# Fitting a nanobody to a helical surface of a DUF1893 protein

How can antibody loops recognize a surface that mixes greasy and polar groups? The target, a DUF1893 domain-containing protein from Clostridia, presents helices bearing tyrosines, aliphatic side chains and charges, bordered by loops with exposed backbone. A binder must cover the nonpolar patches while supplying partners for the polar groups it shields from water.

Target sequence: MNKQLTDLEIAKDLLYQENLTICIVKNGSVIHKSNQKGIYPMYEAITEKYQQLGGASVADRVIGRAAAMLNVYANTQDVFSEIVSKSAETILHNNEINLSYNQSVPYIKNRSQDDLCPIEKISSKVADTDYVILMSKIKEFLISVKILQEN

Starting nanobody: QVQLQESGGGLVQPGGSLTLSCAASGYTLSDYNSGWFRQAPGKENEGVAAILTSGGRKTYADSVKGRFTISRDNAKDTVYLRMNSLKPEDTAIYYCASFLWDKATRDFEAYWGQGTQVTVSS

Modelled complex:
């Protein structure tokens, strides 16, 4: 017997079935998905689809402080991550976004595990309601690593 | 022409209350995110509260949660910040802003008021 899947269950299933890094579902439909790493998929969802994101469910493999702030800014409702940072957990909780996760860590580290990842460093210097500053710094970073082209 | 005009600032004792108002003209206020920001002398501008157009979520800085309330009256094109239980640390110039990401420029379209002073002092 088939049961009705929630938007979050659909997003989680697709995350694994399609080997994605992020999947965003609203009203049973996929709004956004990507297999690109880092903050860019969530940034892209906001810059392209902001008005559609309110109330959506997000499955995202890694959620640090910046991604949590972007989820608040987008007004998502339910969030799953494999790895969440403590700062992200606090931000999502304080903004009444339902969070489930496999693992909580103090902060998101770089690949070498000897420092914060670049976006975690950037967001640590931005207050958790300063979405304009955060988005501007993310854009600068994405240009610097050549994910976005310079204008 | 687009304008934002704050009012309601002033001098208040610790524990007191103030309500700030921000009147918008020249655009439809509800098409944008609305926010209150503040800057104390020698400090960086910080976000205090916002109303986000994606679902109308209200967000607050940790330092003001439970004490401040943002609201918006779209019929009057006015944003409010009700501030209760004021502390000396809340002393700052308070600015209202409207902001929304513009895909074409890859930047925020943002409108700012000129600010209103709030001073919390015995």
């Amino acid at each position: 017997m088939n049961k009705q899947l929630t938007d979050l269950e659909i997003a989680k299933d697709l995350l694994y079935q399609e080997n994605l890094t992020i999947c965003i579902v609203k009203n049973g439909s996929v709004i956004h998905k990507s297999n690109q790493k880092g903050i860019y998929p969530m940034y892209e969802a906001i810059t392209e689809k902001y008005q559609q994101l309110g109330g959506a469910s997000v499955a995202d493999r890694v959620i640090g402080r910046a991604a949590a702030m972007l989820n608040v800014y987008a007004n998502t409702q339910d969030v799953f991550s494999e790895i969440v940072s403590k700062s992200a957990e606090t931000i999502l909780h304080n903004n009444e976004i339902n969070l489930s996760y496999n693992q909580s860590v103090p902060y998101i580290k770089n690949r070498s595990q000897d420092d914060l990842c670049p976006i975690e460093k950037i967001s640590s210097k931005v207050a958790d309601t300063d979405y304009v500053i955060l988005m501007s710094k993310i854009k600068e970073f994405l240009i610097s690593v050549k994910i976005l082209q310079e204008n | 022409q687009v304008q934002l005009q704050e009012s309601g600032g002033g001098l208040v004792q610790p524990g007191g209350s103030l309500t700030l108002s921000c009147a918008a003209s020249g655009y439809t206020l509800s098409d944008y995110n609305s926010g209150w920001f503040r800057q104390a002398p020698g400090k960086e501008n910080e976000g205090v509260a916002a109303i986000l157009t994606s679902g109308g979520r209200k967000t607050y800085a940790d330092s003001v949660k439970g004490r401040f309330t943002i609201s918006r009256d779209n019929a009057k094109d006015t944003v409010y910040l009700r501030m209760n239980s004021l502390k000396p640390e809340d002393t700052a110039i308070y600015y209202c802003a409207s902001f929304l990401w513009d895909k074409a420029t890859r930047d925020f379209e943002a409108y700012w008021g000129q600010g209103t002073q709030v001073t919390v002092s015995s």

All structures and binding effects described here are computed, not measured. Numbering runs sequentially along each chain rather than following an antibody scheme. Edits are to the nanobody, and each design is built on and compared with the running best, initially the starting sequence.

## R106N+D107T

R106N+D107T is predicted to be deleterious. In CDR3, R106 hydrogen-bonds through its backbone to target K139 and through its side chain to the target Q149 backbone, while D107 only grazes K139. The edits shorten one side chain and remove both charges. No reliable binding arrangement emerges, and their effects cannot be separated.

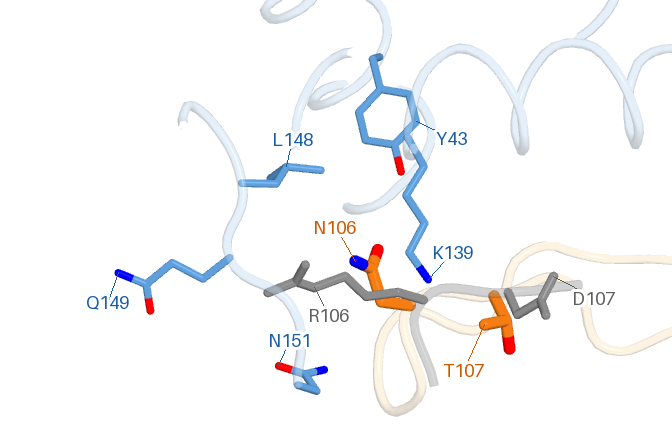
R106N+D107T near target K139, Q149 and N151, with old side chains gray, new ones orange and target residues blue. Each close-up shows one of several predicted models, with close polar atoms joined by dashes; the description keeps to bonds found in a majority of the models.

## S54V+L100V

The prediction for S54V+L100V is deleterious. S54 in CDR2 hydrogen-bonds to the backbone of target Y50, G54 and A74. Valine packs against target Y50 and N75 and keeps a backbone bond to N75, but cannot replace the hydroxyl's bonds. In CDR3, shortening L100 forfeits its packing on Y50. Binder T53 also loses its hydrogen bond to target Q51. Either edit could account for the decline.

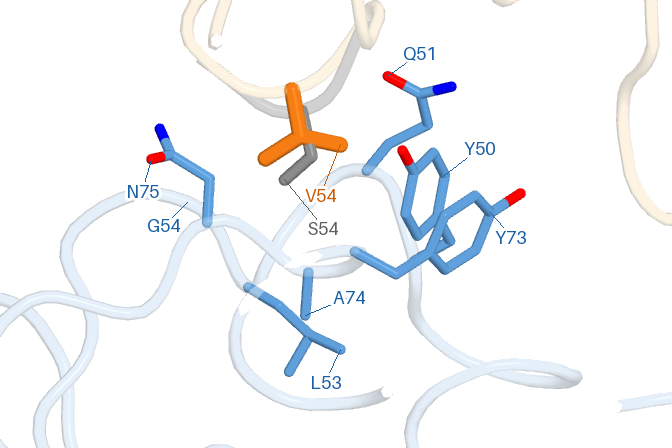
S54V beside target Y50, G54, A74 and N75.

## T53A+L100F

T53A+L100F is predicted to be strongly deleterious. Alanine lacks the hydroxyl with which T53, in CDR2, bonds to target Q51, and phenylalanine puts a rigid ring where L100 meets target Y50. The complex is too uncertain to show which matters more.

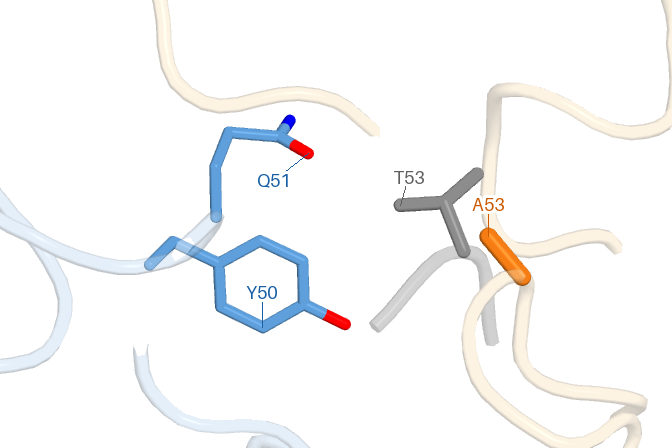
T53A beside target Y50 and Q51.

## G55S+F108V

A strongly deleterious effect is predicted for G55S+F108V. Binder G55, in CDR2, barely reaches target N75, whereas F108, in CDR3, rests on target Y131, V132 and M135. Valine plausibly covers too little of that hydrophobic patch, but there is no dependable model, and serine may contribute.

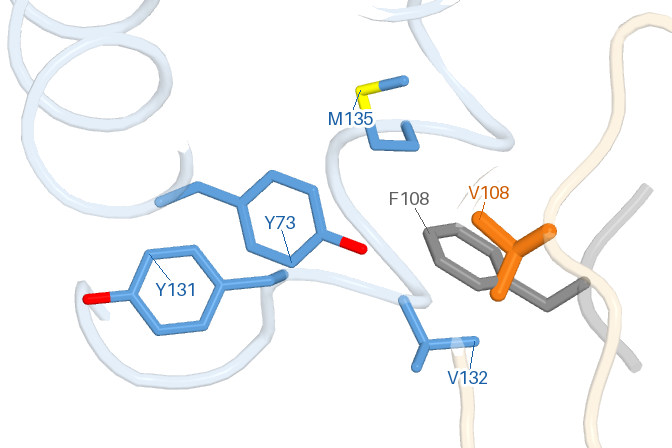
F108V beside target Y73, Y131, V132 and M135.

## G55N

G55N alone is predicted to be strongly deleterious. It adds a polar amide beside target N75, and the nanobody can no longer be placed with confidence. The glycine's marginal contact does not explain so large an effect.

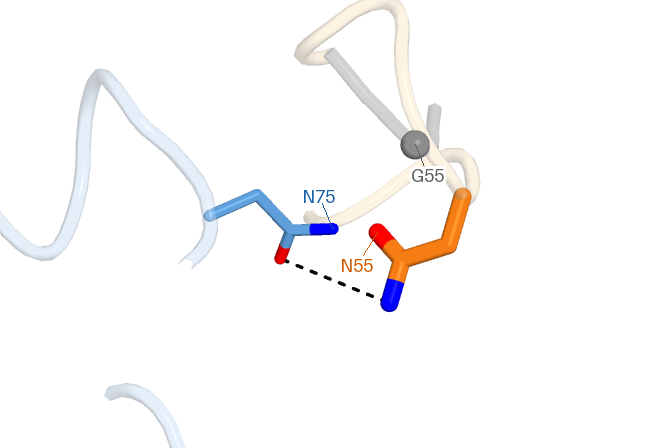
G55N beside target N75.

## S54F+R106L

For S54F+R106L, the predicted effect is strongly deleterious. Both edits replace hydrogen-bonding side chains with hydrocarbon, one facing the backbone of target Y50, G54 and A74, the other that of target Q149. Leaving those groups without partners is a possible cost, though the resulting structure is too uncertain to confirm it.

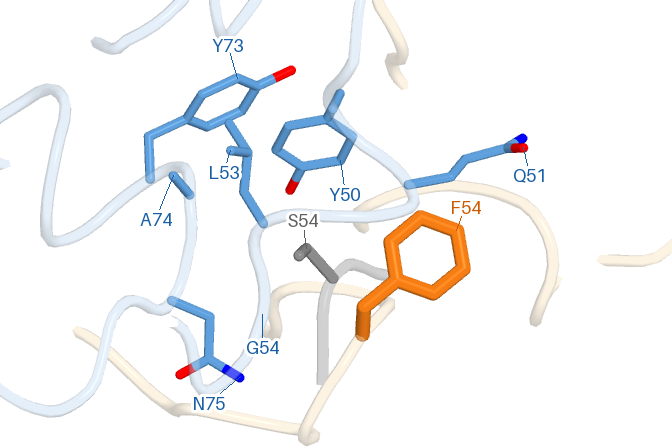
S54F beside target Y50, G54, A74 and N75.

## G55W

G55W is predicted to be deleterious, and yields no trustworthy complex. The indole may be hard to accommodate near target N75. Size alone is a poor explanation, however, since the smaller asparagine fares worse.

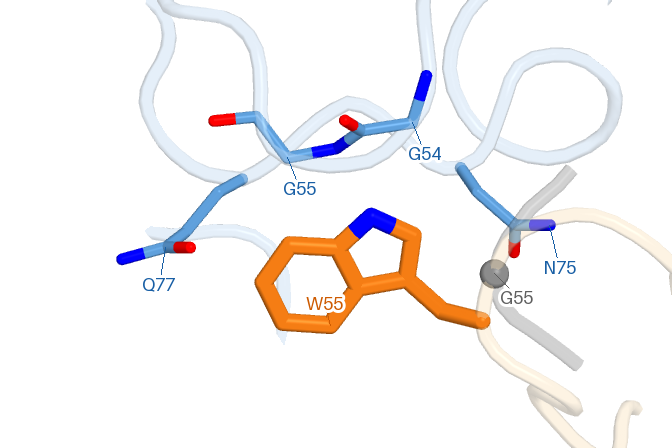
G55W near target G54, G55, N75 and Q77.

## R57M+T59N

R57M+T59N is predicted to be strongly deleterious. R57 in CDR2 hydrogen-bonds to target N75 and the backbone of V72, T76 and N95, and packs on V72, N75 and I97. Neighbouring T59 only skims the target. Methionine offers a flexible chain without the guanidinium donors, making it the likelier cause, although the edits are not separated and the docking is unresolved.

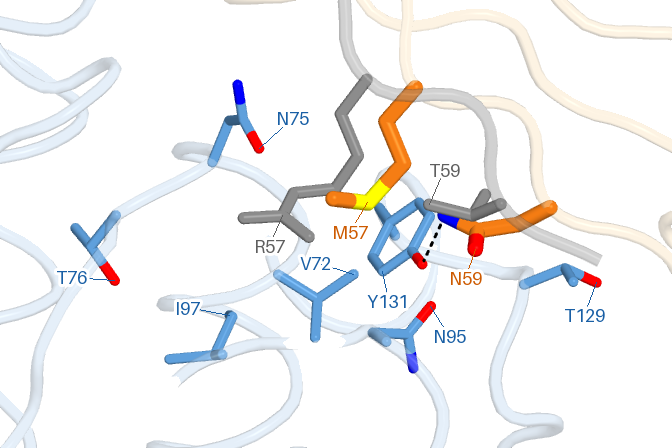
R57M+T59N near target V72, N75, T76, N95 and Y131.

## N33W

The prediction for N33W is strongly deleterious. The small amide of N33, in CDR1, hydrogen-bonds to target Y50 and Y73 and packs on Y50. Tryptophan probably crowds these tyrosines and cannot reproduce the bonding geometry, but no credible arrangement is available to inspect.

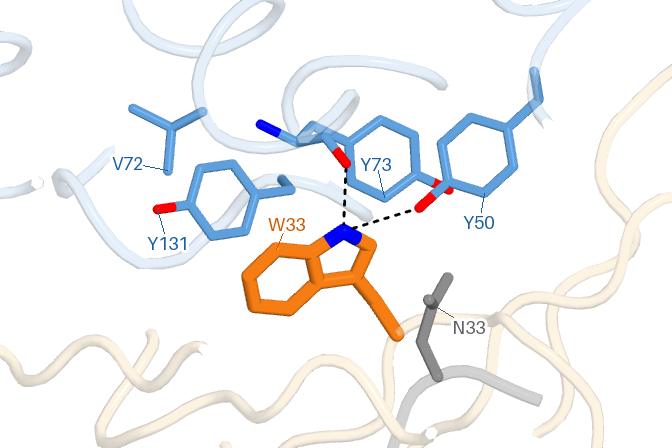
N33W beside target Y50 and Y73.

## L52F+T105L

L52F+T105L is predicted to be deleterious. L52 in CDR2 lies against target Y73, while T105 in CDR3 scarcely contacts target N151. Phenylalanine preserves hydrophobicity but changes shape, and may fit Y73 poorly. With both edits present and the placement uncertain, this remains an inference.

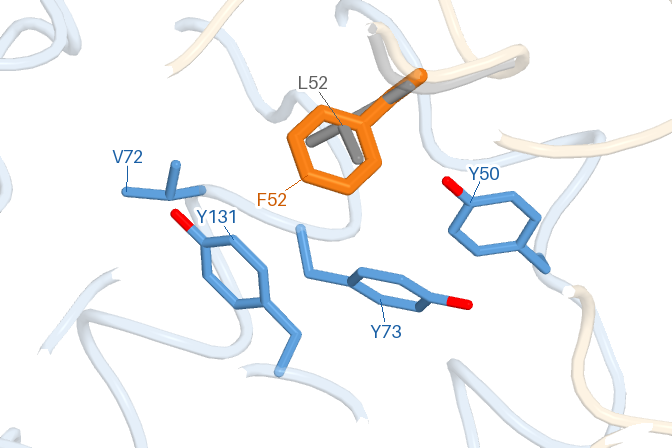
L52F near target Y50, V72, Y73 and Y131.

## N33K+R57K

A strongly deleterious outcome is predicted for N33K+R57K, with no well-defined complex. The first edit brings a long, charged side chain to target Y50 and Y73. The second preserves charge, but lysine's amine cannot span target V72, N75, T76 and N95 as a guanidinium can. Either mismatch might be responsible.

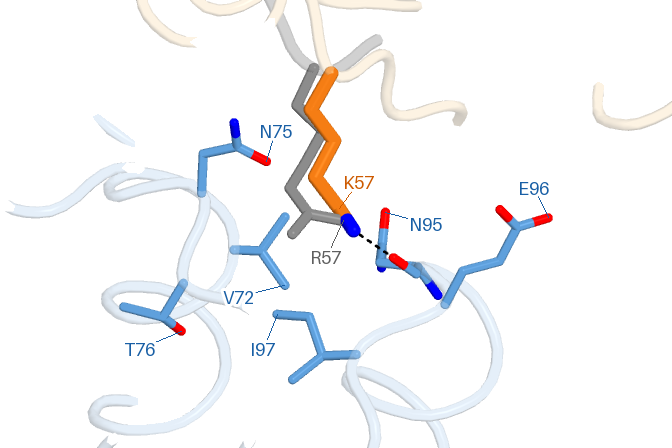
R57K beside target V72, N75, T76 and N95.

## S54N

S54N is predicted to be strongly beneficial and becomes the running best. Asparagine retains side-chain bonds to the backbone of target Y50 and A74, and the backbone bond to N75. It gives up the bond to target G54 but extends its packing from Y50 to Q51. Elsewhere, binder F108 gains contact with target Y73, and binder T53 loses its bond to Q51. The amide seems to fill more space than serine while still satisfying backbone groups, which valine and phenylalanine cannot do.

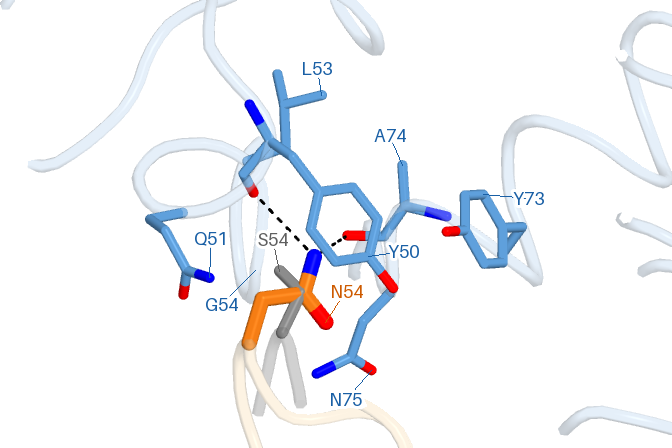
S54N beside target Y50, Q51, G54, A74 and N75.

## T105L+R106G

T105L+R106G is predicted to be deleterious. Neither threonine nor leucine at 105 makes a lasting target contact here. Glycine at 106 keeps the backbone bond to target K139 but loses the side-chain bond to Q149, and may loosen CDR3. New hydrogen bonds, from binder G47 to target T129 and binder N54 to target Y50, apparently do not compensate. The S54N design remains the running best.

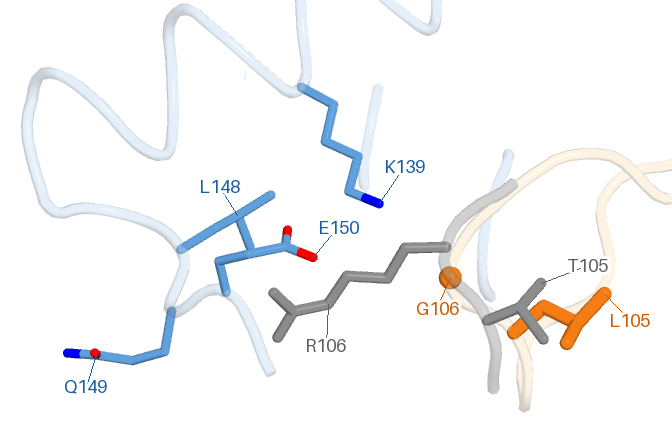
T105L+R106G near target K139, L148, Q149 and E150.

## T53I+F108W

The predicted effect of T53I+F108W is beneficial, and both edits are carried forward. T53 now only packs on target Y50, and isoleucine extends that contact to Q51. W108 keeps the phenylalanine's contacts with target Y73, V132 and M135, adds Y131, and hydrogen-bonds to the V132 backbone. An indole suits such a patch because it combines a broad nonpolar face with an NH donor.

Binder N54 also gains packing on target A74, while binder N33 loses packing on target Y50 and binder R57 its bond to target T76. Neither edit can be credited alone.

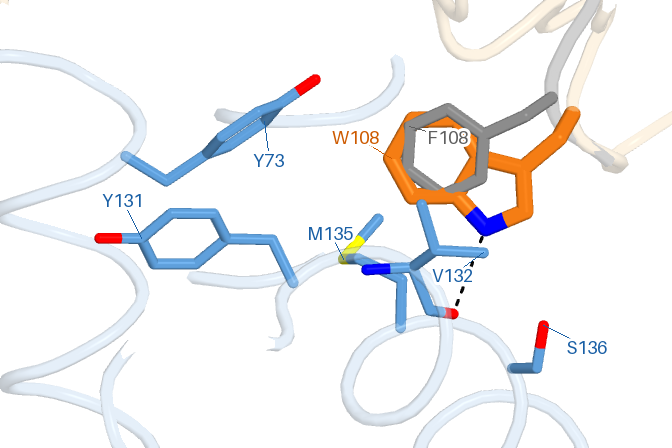
F108W beside target Y73, Y131, V132 and M135.

## G55L+T105L

G55L+T105L is predicted to be beneficial and joins the running best. Binder L55 packs on target G54, where the absence of a side chain leaves backbone accessible. L105 gives up the backbone bond that T105 now makes to target N151, while binder R106 gains packing on target L148.

The credit may be shared. Position 55 evidently need not be glycine, although the designs with serine, asparagine and tryptophan there predate the other CDR2 changes, so the comparison is imperfect.

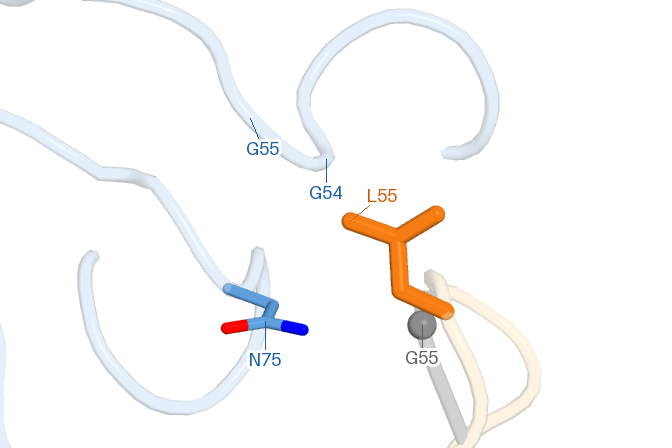
G55L beside target G54, G55 and N75.

## L55D

L55D is predicted to be deleterious and is not kept. Aspartate loses leucine's packing on target G54 and only brushes target G54, G55 and N75. A carboxylate is costly to desolvate and finds no clear partner here, which suggests that leucine's nonpolar contact contributes.

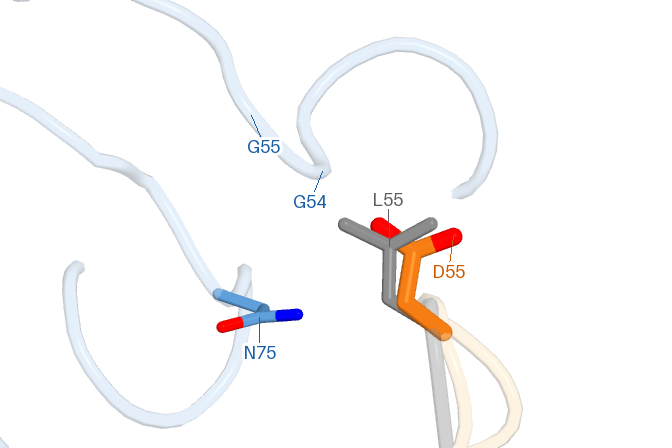
L55D beside target G54, G55 and N75.

## The resulting design

The overall best carries T53I+S54N+G55L+T105L+F108W. Its predicted binding is much better than that of the start, and its interface is modelled with confidence.

Final nanobody: QVQLQESGGGLVQPGGSLTLSCAASGYTLSDYNSGWFRQAPGKENEGVAAILINLGRKTYADSVKGRFTISRDNAKDTVYLRMNSLKPEDTAIYYCASFLWDKALRDWEAYWGQGTQVTVSS

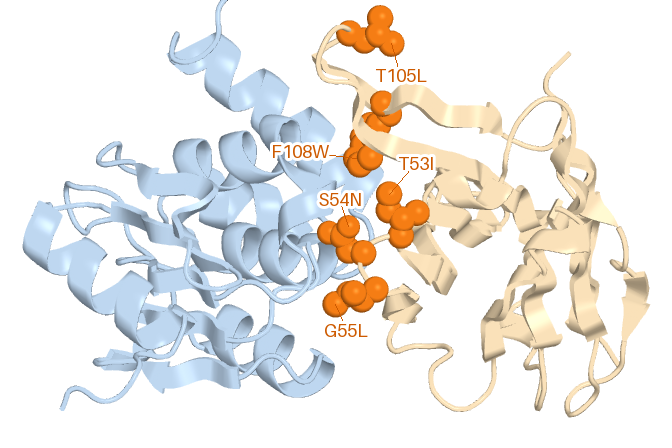
The final complex, with the target pale blue, the binder pale orange and side chains that differ from the start as orange spheres.

## What the target wants from a binder

In CDR2, the predictions favor hydrogen-bond donors flanked by aliphatic packing. N54 serves the backbone of target Y50 and A74, and R57 serves target V72, N75 and N95. Around them, L52 covers target Y73, I53 covers Y50 and Q51, and L55 covers G54. In CDR1, they favor the compact amide of N33, bonded to target Y73.

In CDR3, they favor a large aromatic at 108 over target Y73, V132 and M135, leucine at 100 against target Y50, and arginine at 106 reaching target L148, Q149 and N151. Much of this evidence comes from paired edits. Binder F99 and W101 add packing, and K103 and D107 form salt bridges with target E48 and K139, but their individual worth is untested, as is the possible repulsion between binder D62 and target D128.

The predictions argue against long or bulky side chains at 33, purely nonpolar ones at 54, and asparagine, aspartate or tryptophan at 55. They also discourage shrinking 108 or replacing the arginines at 57 and 106, even with lysine at 57.